A nanobody against the flagellar rod protein FlgB

The nanobody covered a mostly helical surface of FlgB, a protein of the bacterial flagellar basal body rod. An N-terminal helix offered acidic side chains, and a helix near the C-terminus offered a polar patch beside a pair of phenylalanines. The structures were predicted, and every shift in binding was computed from them rather than measured.

Target sequence: MTLFDKTIDTLSKSLDLHLLRQSVISDNIANAETPGFKARKVEFESELQRAVEANESGAMGPDVLSVEPNIVQDPHSEMGQDLNTVDMDREMAAMTKNEVQYSANTQMINKKFFFLKYAIGEGRN

Starting nanobody: QVQLVESGGGSVQAGGSLRLSCAASGNTSGIFLMGWFRQGPGKEREGVASITLQAGSTYYTDSVKGRFTISQDNAKNTIYLQMNSLKPEDTAMYFCAGVWRGRNGGRYEPSSLYWGRGTQVTVSS

A model of the two together, with the target as the first chain:
């Protein structure tokens, strides 16, 4: 396994985590008027960063592919009269931010794919 | 377990068009990134175009932007390269490449890289 493969694994994991976050945000938005609904958010960046840093420091740490997201109630949500905690402005902002981050990751993974050219001449055929 | 088979190569006059296909077969459920590389006479293999299969995000080397288009047929695990306004400099062996990741009990395995055997494109002046 080359260094390229490890980078691709990290970016691939990040894409999956952003898709999960998008799904949770979409659920919040779909339930903006559902009585009793509690908004949730997906957390993963700290755990992913720790896994990456452990690998770079030479420490034996978890594989980036083993990072598990936390899905928690949004601590910045306030409860309305219907016991619903969805804040539509915050959910729309989170959706936009998540879409930008996802797009940046797809650009990086495509670019890193082209980095393969340095190893291709030694390929196994 | 994955095989990639290219087709659509051939000879064409400068200014002409060709459409390459790359079909994946075998254990294809884990393929998430595919692309085209090429190797011209006396040159090293270089990236041409890539696509993330879930997002549809594309990336192109500068020398083909505006002339080549990569696309996919999700149902068939097939990608295409539409090559327009071909130049003699585009003469090369074109290779399909794919990145596969497995899942075991909900966890991703390290990625694997697969190559096709290539298809020749020759552009005469």
């Amino acid at each position: 396994m080359t260094l390229f493969d490890k980078t691709i694994d990290t970016l691939s994991k990040s894409l999956d985590l952003h898709l999960l976050r998008q799904s949770v945000i979409s659920d919040n938005i779909a339930n903006a008027e559902t009585p009793g609904f509690k908004a949730r958010k997906v957390e993963f960046e700290s755990e992913l960063q720790r896994a990456v840093e452990a690998n770079e420091s030479g420490a034996m740490g978890p594989d980036v592919l083993s990072v598990e997201p936390n899905i928690v109630q949004d601590p910045h949500s306030e409860m309305g009269q219907d016991l619903n905690t969805v804040d539509m402005d915050r959910e729309m902002a989170a959706m936009t931010k998540n879409e930008v981050q996802y797009s940046a990751n797809t650009q990086m993974i495509n670019k890193k794919f082209f980095f393969l050219k340095y190893a291709i001449g030694e390929g196994r055929n | 377990q994955v095989q990639l088979v290219e087709s659509g190569g051939g000879s064409v006059q400068a200014g002409g068009s060709l459409r390459l296909s790359c079909a994946a077969s075998g254990n294809t459920s884990g393929i998430f990134l595919m692309g085209w590389f090429r190797q011209g006479p006396g040159k090293e293999r270089e990236g041409v175009a890539s696509i993330t299969l879930q997002a549809g995000s594309t990336y192109y080397t500068d020398s083909v932007k505006g002339r080549f288009t990569i696309s996919q047929d999700n149902a068939k695990n097939t990608i295409y390269l539409q090559m327009n306004s071909l130049k003699p400099e585009d003469t090369a062996m074109y290779f399909c490449a794919g990145v596969w990741r497995g899942r075991n009990g909900g966890r991703y395995e390290p990625s694997s890289l697969y190559w096709g055997r290539g298809t020749q494109v020759t552009v005469s002046s």

Numbering runs sequentially along each chain, not by an antibody scheme. At the start, binder L33, F37, A97 and V99 gathered around target F113, while CDR2 hydrogen bonded to target T106 and N110. In CDR3, R101 and Y108 engaged target D16, and S111 bonded to target D9.

The first variant, L33->Y with T52->L, ranked lower than the starting design. In CDR1, L33 had rested against target F113, whereas the tyrosine lay against I109. The new CDR2 leucine reached target L15 and T106, but binder S57 lost its hydrogen bond to T106. The larger side chains may have cost more useful contacts than they added.

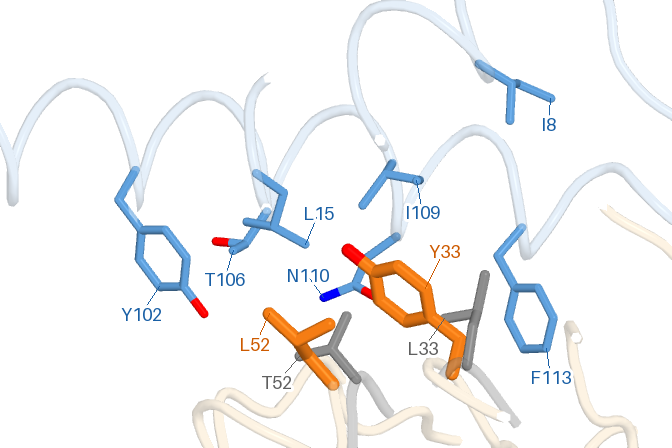
L33->Y and T52->L near target L15, T106, I109 and F113, with old side chains gray, new ones orange and target residues blue. Only one of the repeated predictions is pictured each time, with dashes for its possible hydrogen bonds; the text goes by what most predictions agree on, which may be fewer bonds.

R101->L with S111->K, both in CDR3, also gave a predicted loss. The leucine still touched target S12 but gave up the arginine's hydrogen bond there and its salt bridge with D16. The lysine paired with target D9 and lay along F4 and I8, replacing the serine's hydrogen bonds to D9. Apparently the new salt bridge did not repay those losses.

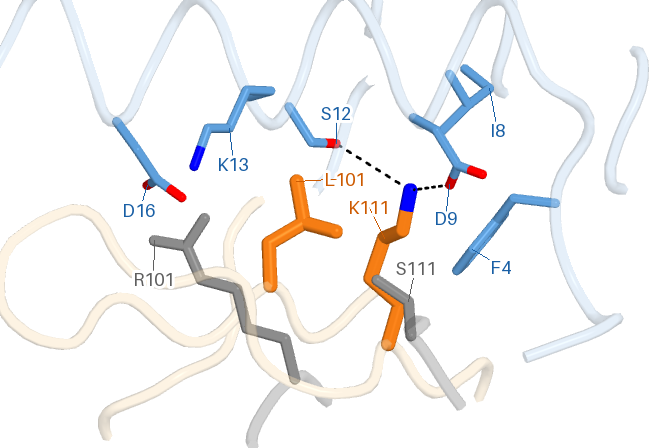
S111->K and R101->L near target F4, D9, S12 and D16.

A55->V with L113->F ranked higher and became the current lead. In CDR2, the valine kept the alanine's contact with target Y102 and added L19 and T106. In CDR3, the phenylalanine kept target L116, added target F113 and A119, and made a backbone hydrogen bond with M1. Both changes plausibly buried more nonpolar surface, and their shares could not be separated.

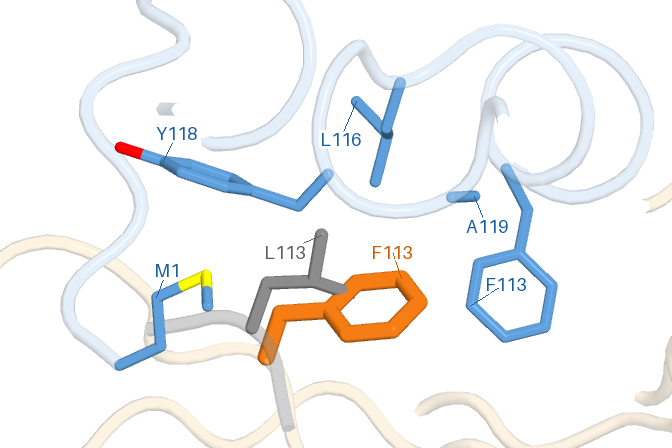
Binder L113->F near target M1, F113, L116 and A119.

A large predicted loss followed S50->R with A97->P. Binder S50 had hydrogen bonded to target N110, and both original residues had touched target F113. The variant could not be placed reliably on FlgB. Arginine may have been too long for that space, or proline may have distorted the base of CDR3.

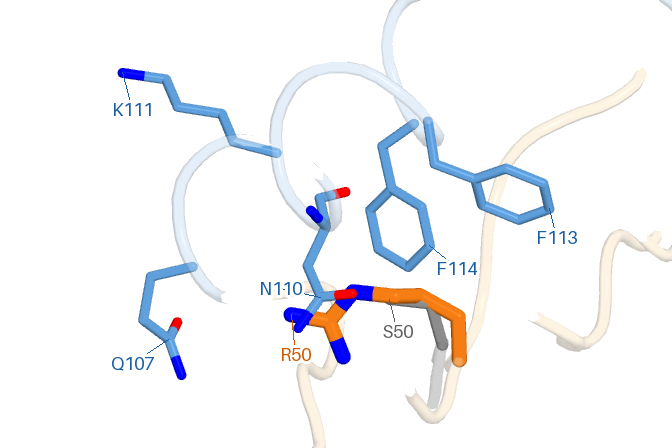
S50->R near target N110, F113 and F114.

Y59->N with A97->V ranked lower. The CDR2 tyrosine had spanned target N110, K111 and F114, and the shorter asparagine no longer reached K111. The valine added target L116 to its contact with F113, while binder S50 lost a bond to the backbone of target N110. Removing the ring was one plausible cause.

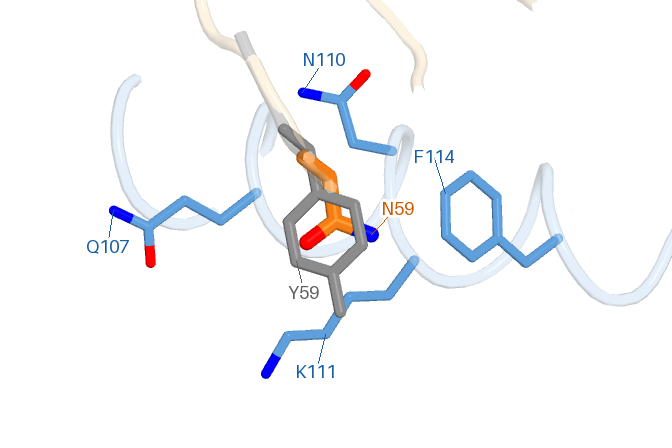
Y59->N near target N110, K111 and F114.

Q54->R with F113->Y left the ranking about level and was not kept. Binder position 54 traded contact with target L19 for a salt bridge with D16. The tyrosine kept target L116, reached F4 and hydrogen bonded to D5, but let go of M1, F113 and A119. These exchanges seemed to cancel.

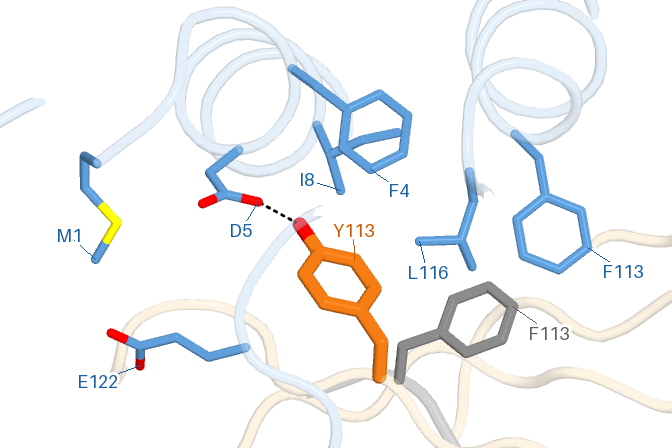
Binder F113->Y near target F4, D5, F113 and L116.

Y59->H with G106->Y brought a predicted gain, and both were carried forward. Histidine preserved the contacts with target N110, K111 and F114. In CDR3, where glycine had no steady partner, the tyrosine lay against target L17, L20, E68 and P69 and formed a backbone hydrogen bond with K13. Binder Y108 and P110 also gained contacts with target L65. The wider footprint was the likelier explanation, though histidine may have contributed.

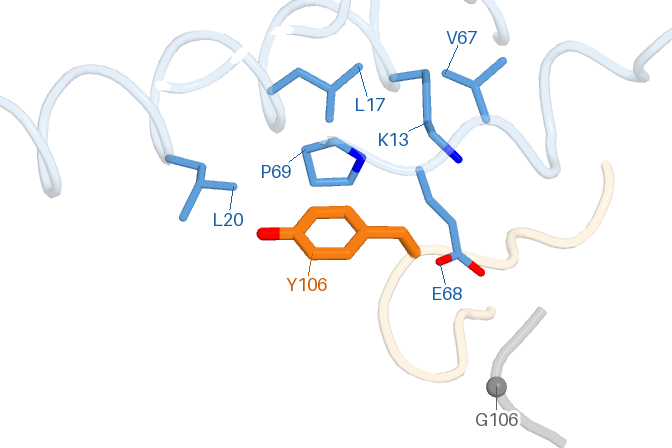
G106->Y near target K13, L17, L20, E68 and P69, with the old binder laid onto the new pose.

R101->Y with Y108->M ranked far lower. Binder R101 had formed a salt bridge with target D16, and Y108 had hydrogen bonded to the same residue. No dependable binding arrangement emerged for the variant. Replacing both partners of that aspartate at once probably undermined the placement of CDR3.

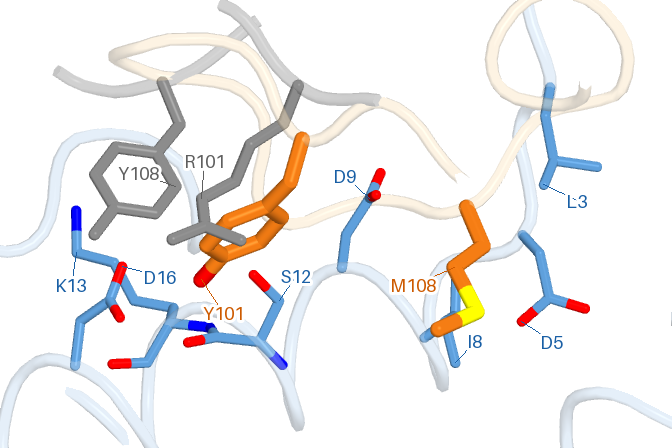
Y108->M and R101->Y near target S12, K13 and D16, with the variant laid onto the earlier design's pose.

G35->Y with T52->A likewise produced a large predicted loss. Binder G35 had only grazed target F113, and T52 had sat against T106 and I109. The variant's position was too uncertain for contacts to be read. A ring in place of glycine could have crowded the space around target F113, although trimming the threonine may also have mattered.

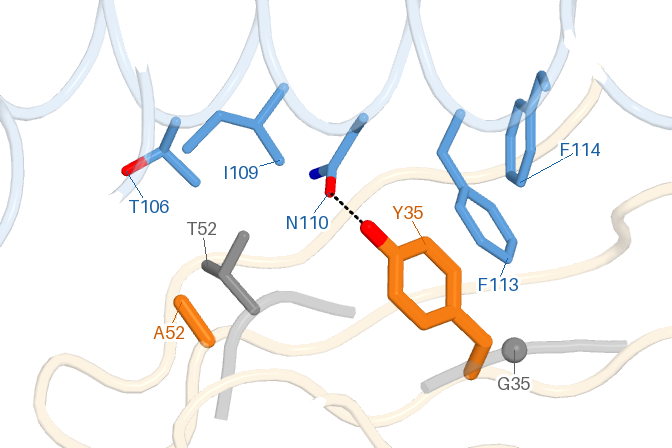
G35->Y and T52->A near target T106, I109 and F113.

With I51->Y and S111->M, the design ranked far lower. Binder position 51 made only glancing contact with target N110 before and after. The methionine touched target I8 but forfeited the serine's hydrogen bonds to D9, the most obvious potential cost. CDR2 contacts also shifted, so the tyrosine could not be excluded as a cause.

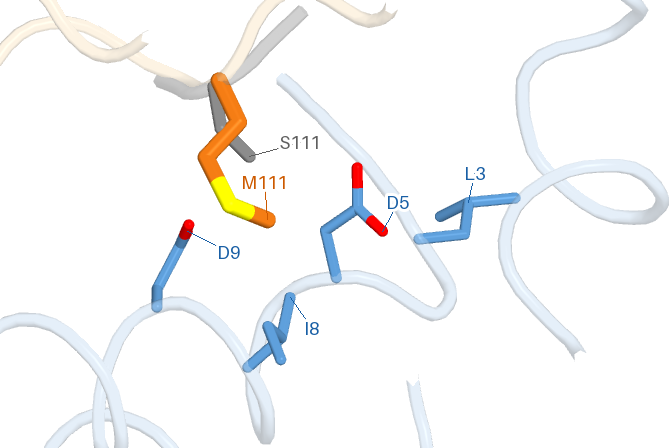
S111->M near target I8 and D9.

L33->N with Y108->N ranked higher and became the current lead. N33 kept the leucine's contacts with target I109 and F113. N108 no longer packed against target D16 but retained the hydrogen bonds to it and to the L65 backbone. Meanwhile binder R103 came against D16, and binder T52 gained a hydrogen bond to target N110. The benefit may have come from neighbours settling around the asparagines.

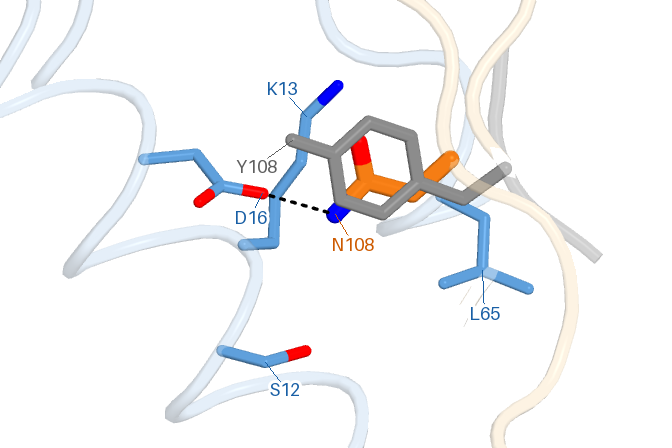
Y108->N near target K13, D16 and L65.

I51->Y with S57->N made no appreciable difference, so the current lead stood. Binder position 51 kept its backbone bond to target N110. N57 gained hydrogen bonds to target S103 and kept one to T106, but lost one to N110. Tolerance of tyrosine here suggested that S111->M had driven the earlier loss, though the backgrounds differed.

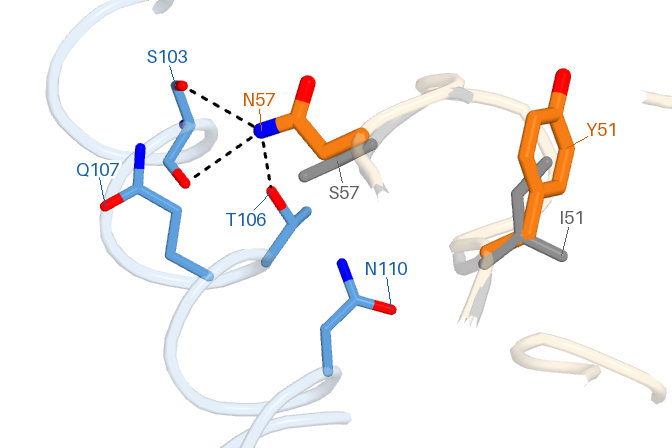
S57->N and I51->Y near target S103, T106 and N110.

T52->S with R101->L gave a large predicted loss. The threonine had touched target T106 and hydrogen bonded to N110, whereas serine scarcely reached either. The leucine again sat on target S12 with no charge to offer D16. Polar links to both helices went together, which could explain the size of the drop.

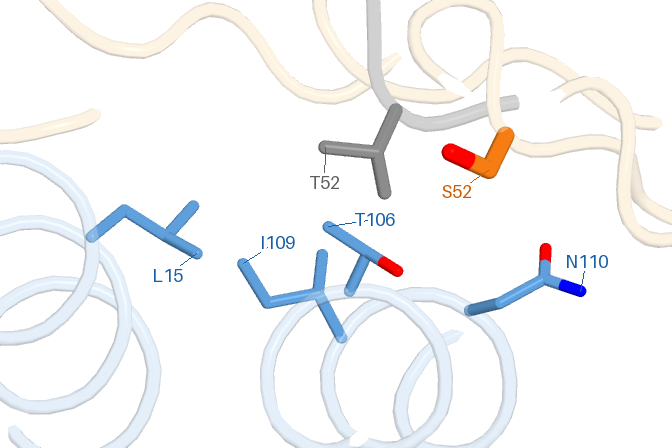
T52->S near target T106 and N110.

Restoring two starting residues, Y106->G and N108->Y, ranked lower. Glycine lost the contacts with target K13, L20 and P69. Y108 still hydrogen bonded to target D16, but binder R103 lost its salt bridge there and binder R107 its bond to target S66. This fitted the idea that a smaller residue at 108 helped R103 approach.

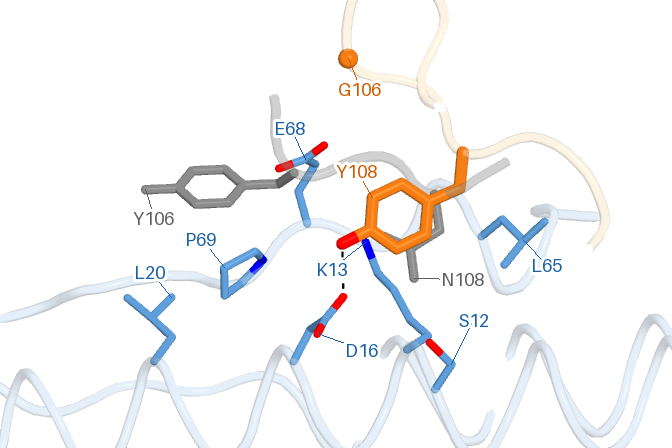
N108->Y and Y106->G near target K13, D16, L20, L65 and P69.

The variant carrying G98->L and R103->K ranked far lower. Binder position 98 remained at the fringe of target F113, while the lysine failed to keep the arginine's hold on D16 or find another steady partner. Binder Y106 also came away from target K13, L20 and P69. Either change could have rearranged CDR3.

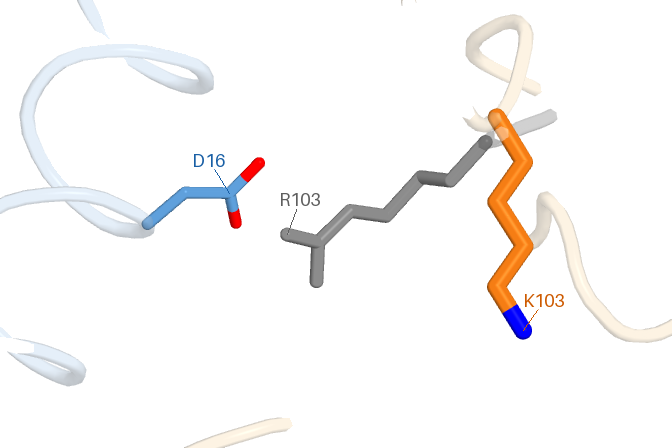
R103->K near target D16.

Y106->E with Y114->W was a predicted loss. The glutamate made no lasting contact where tyrosine had met target K13, L20 and P69, and binder R103 again left target D16. At binder position 114, contact moved from target R124 to E122 and G123. Like glycine, glutamate probably lacked the broad nonpolar face suited to target L20 and P69.

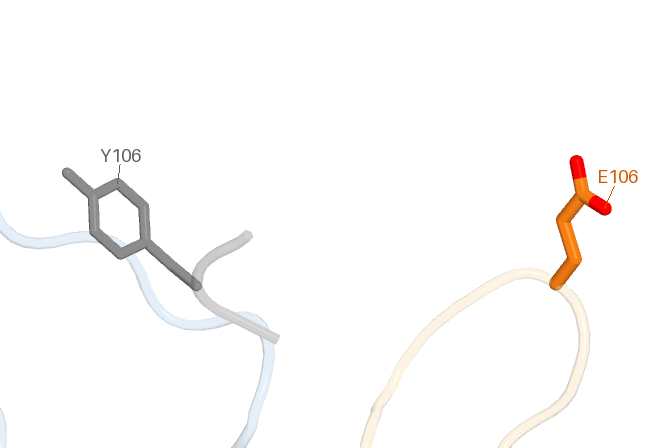
Y106->E with the old binder laid onto the new pose and no target residue close enough to be drawn.

The best design carried L33->N, A55->V, Y59->H, G106->Y, Y108->N and L113->F. It ranked far higher than the start, and its interface was predicted with confidence.

Final nanobody: QVQLVESGGGSVQAGGSLRLSCAASGNTSGIFNMGWFRQGPGKEREGVASITLQVGSTHYTDSVKGRFTISQDNAKNTIYLQMNSLKPEDTAMYFCAGVWRGRNGYRNEPSSFYWGRGTQVTVSS

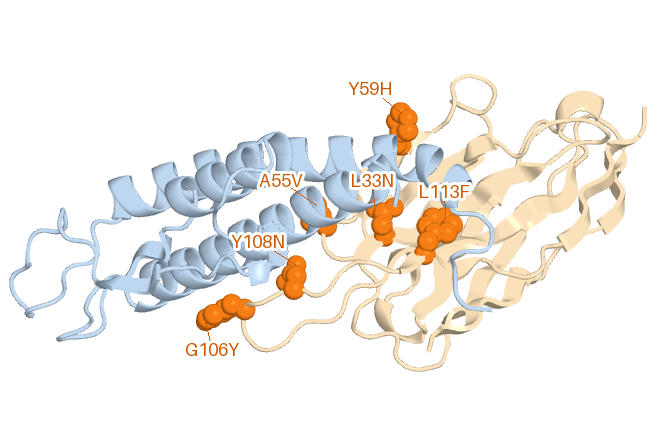
The final complex, with the target pale blue, the binder pale orange and side chains that differ from the start as orange spheres.

Overall, the predictions favored polar partners for the acidic helix: binder R101, R103 and a compact N108 around target D16, and S111 at target D9. They favored aromatic rings at binder 106, against target L20 and P69, and at binder 113, against target F113 and L116. Binder N33, F37 and V99 completed the surround of target F113. In CDR2, the preferred pattern was small hydrogen bonding residues at 50, 52 and 57 around target N110, valine at 55 by target Y102, and a ring at 59 across target K111 and F114.

Because changes came in pairs, these single-position preferences remained inferences. The predictions argued against stripping partners from target D9 or D16, shrinking binder T52 or removing the ring at binder 106. They also disfavored variants with bulky side chains at binder 35, 50 or 98, or proline at 97, all close to target F113.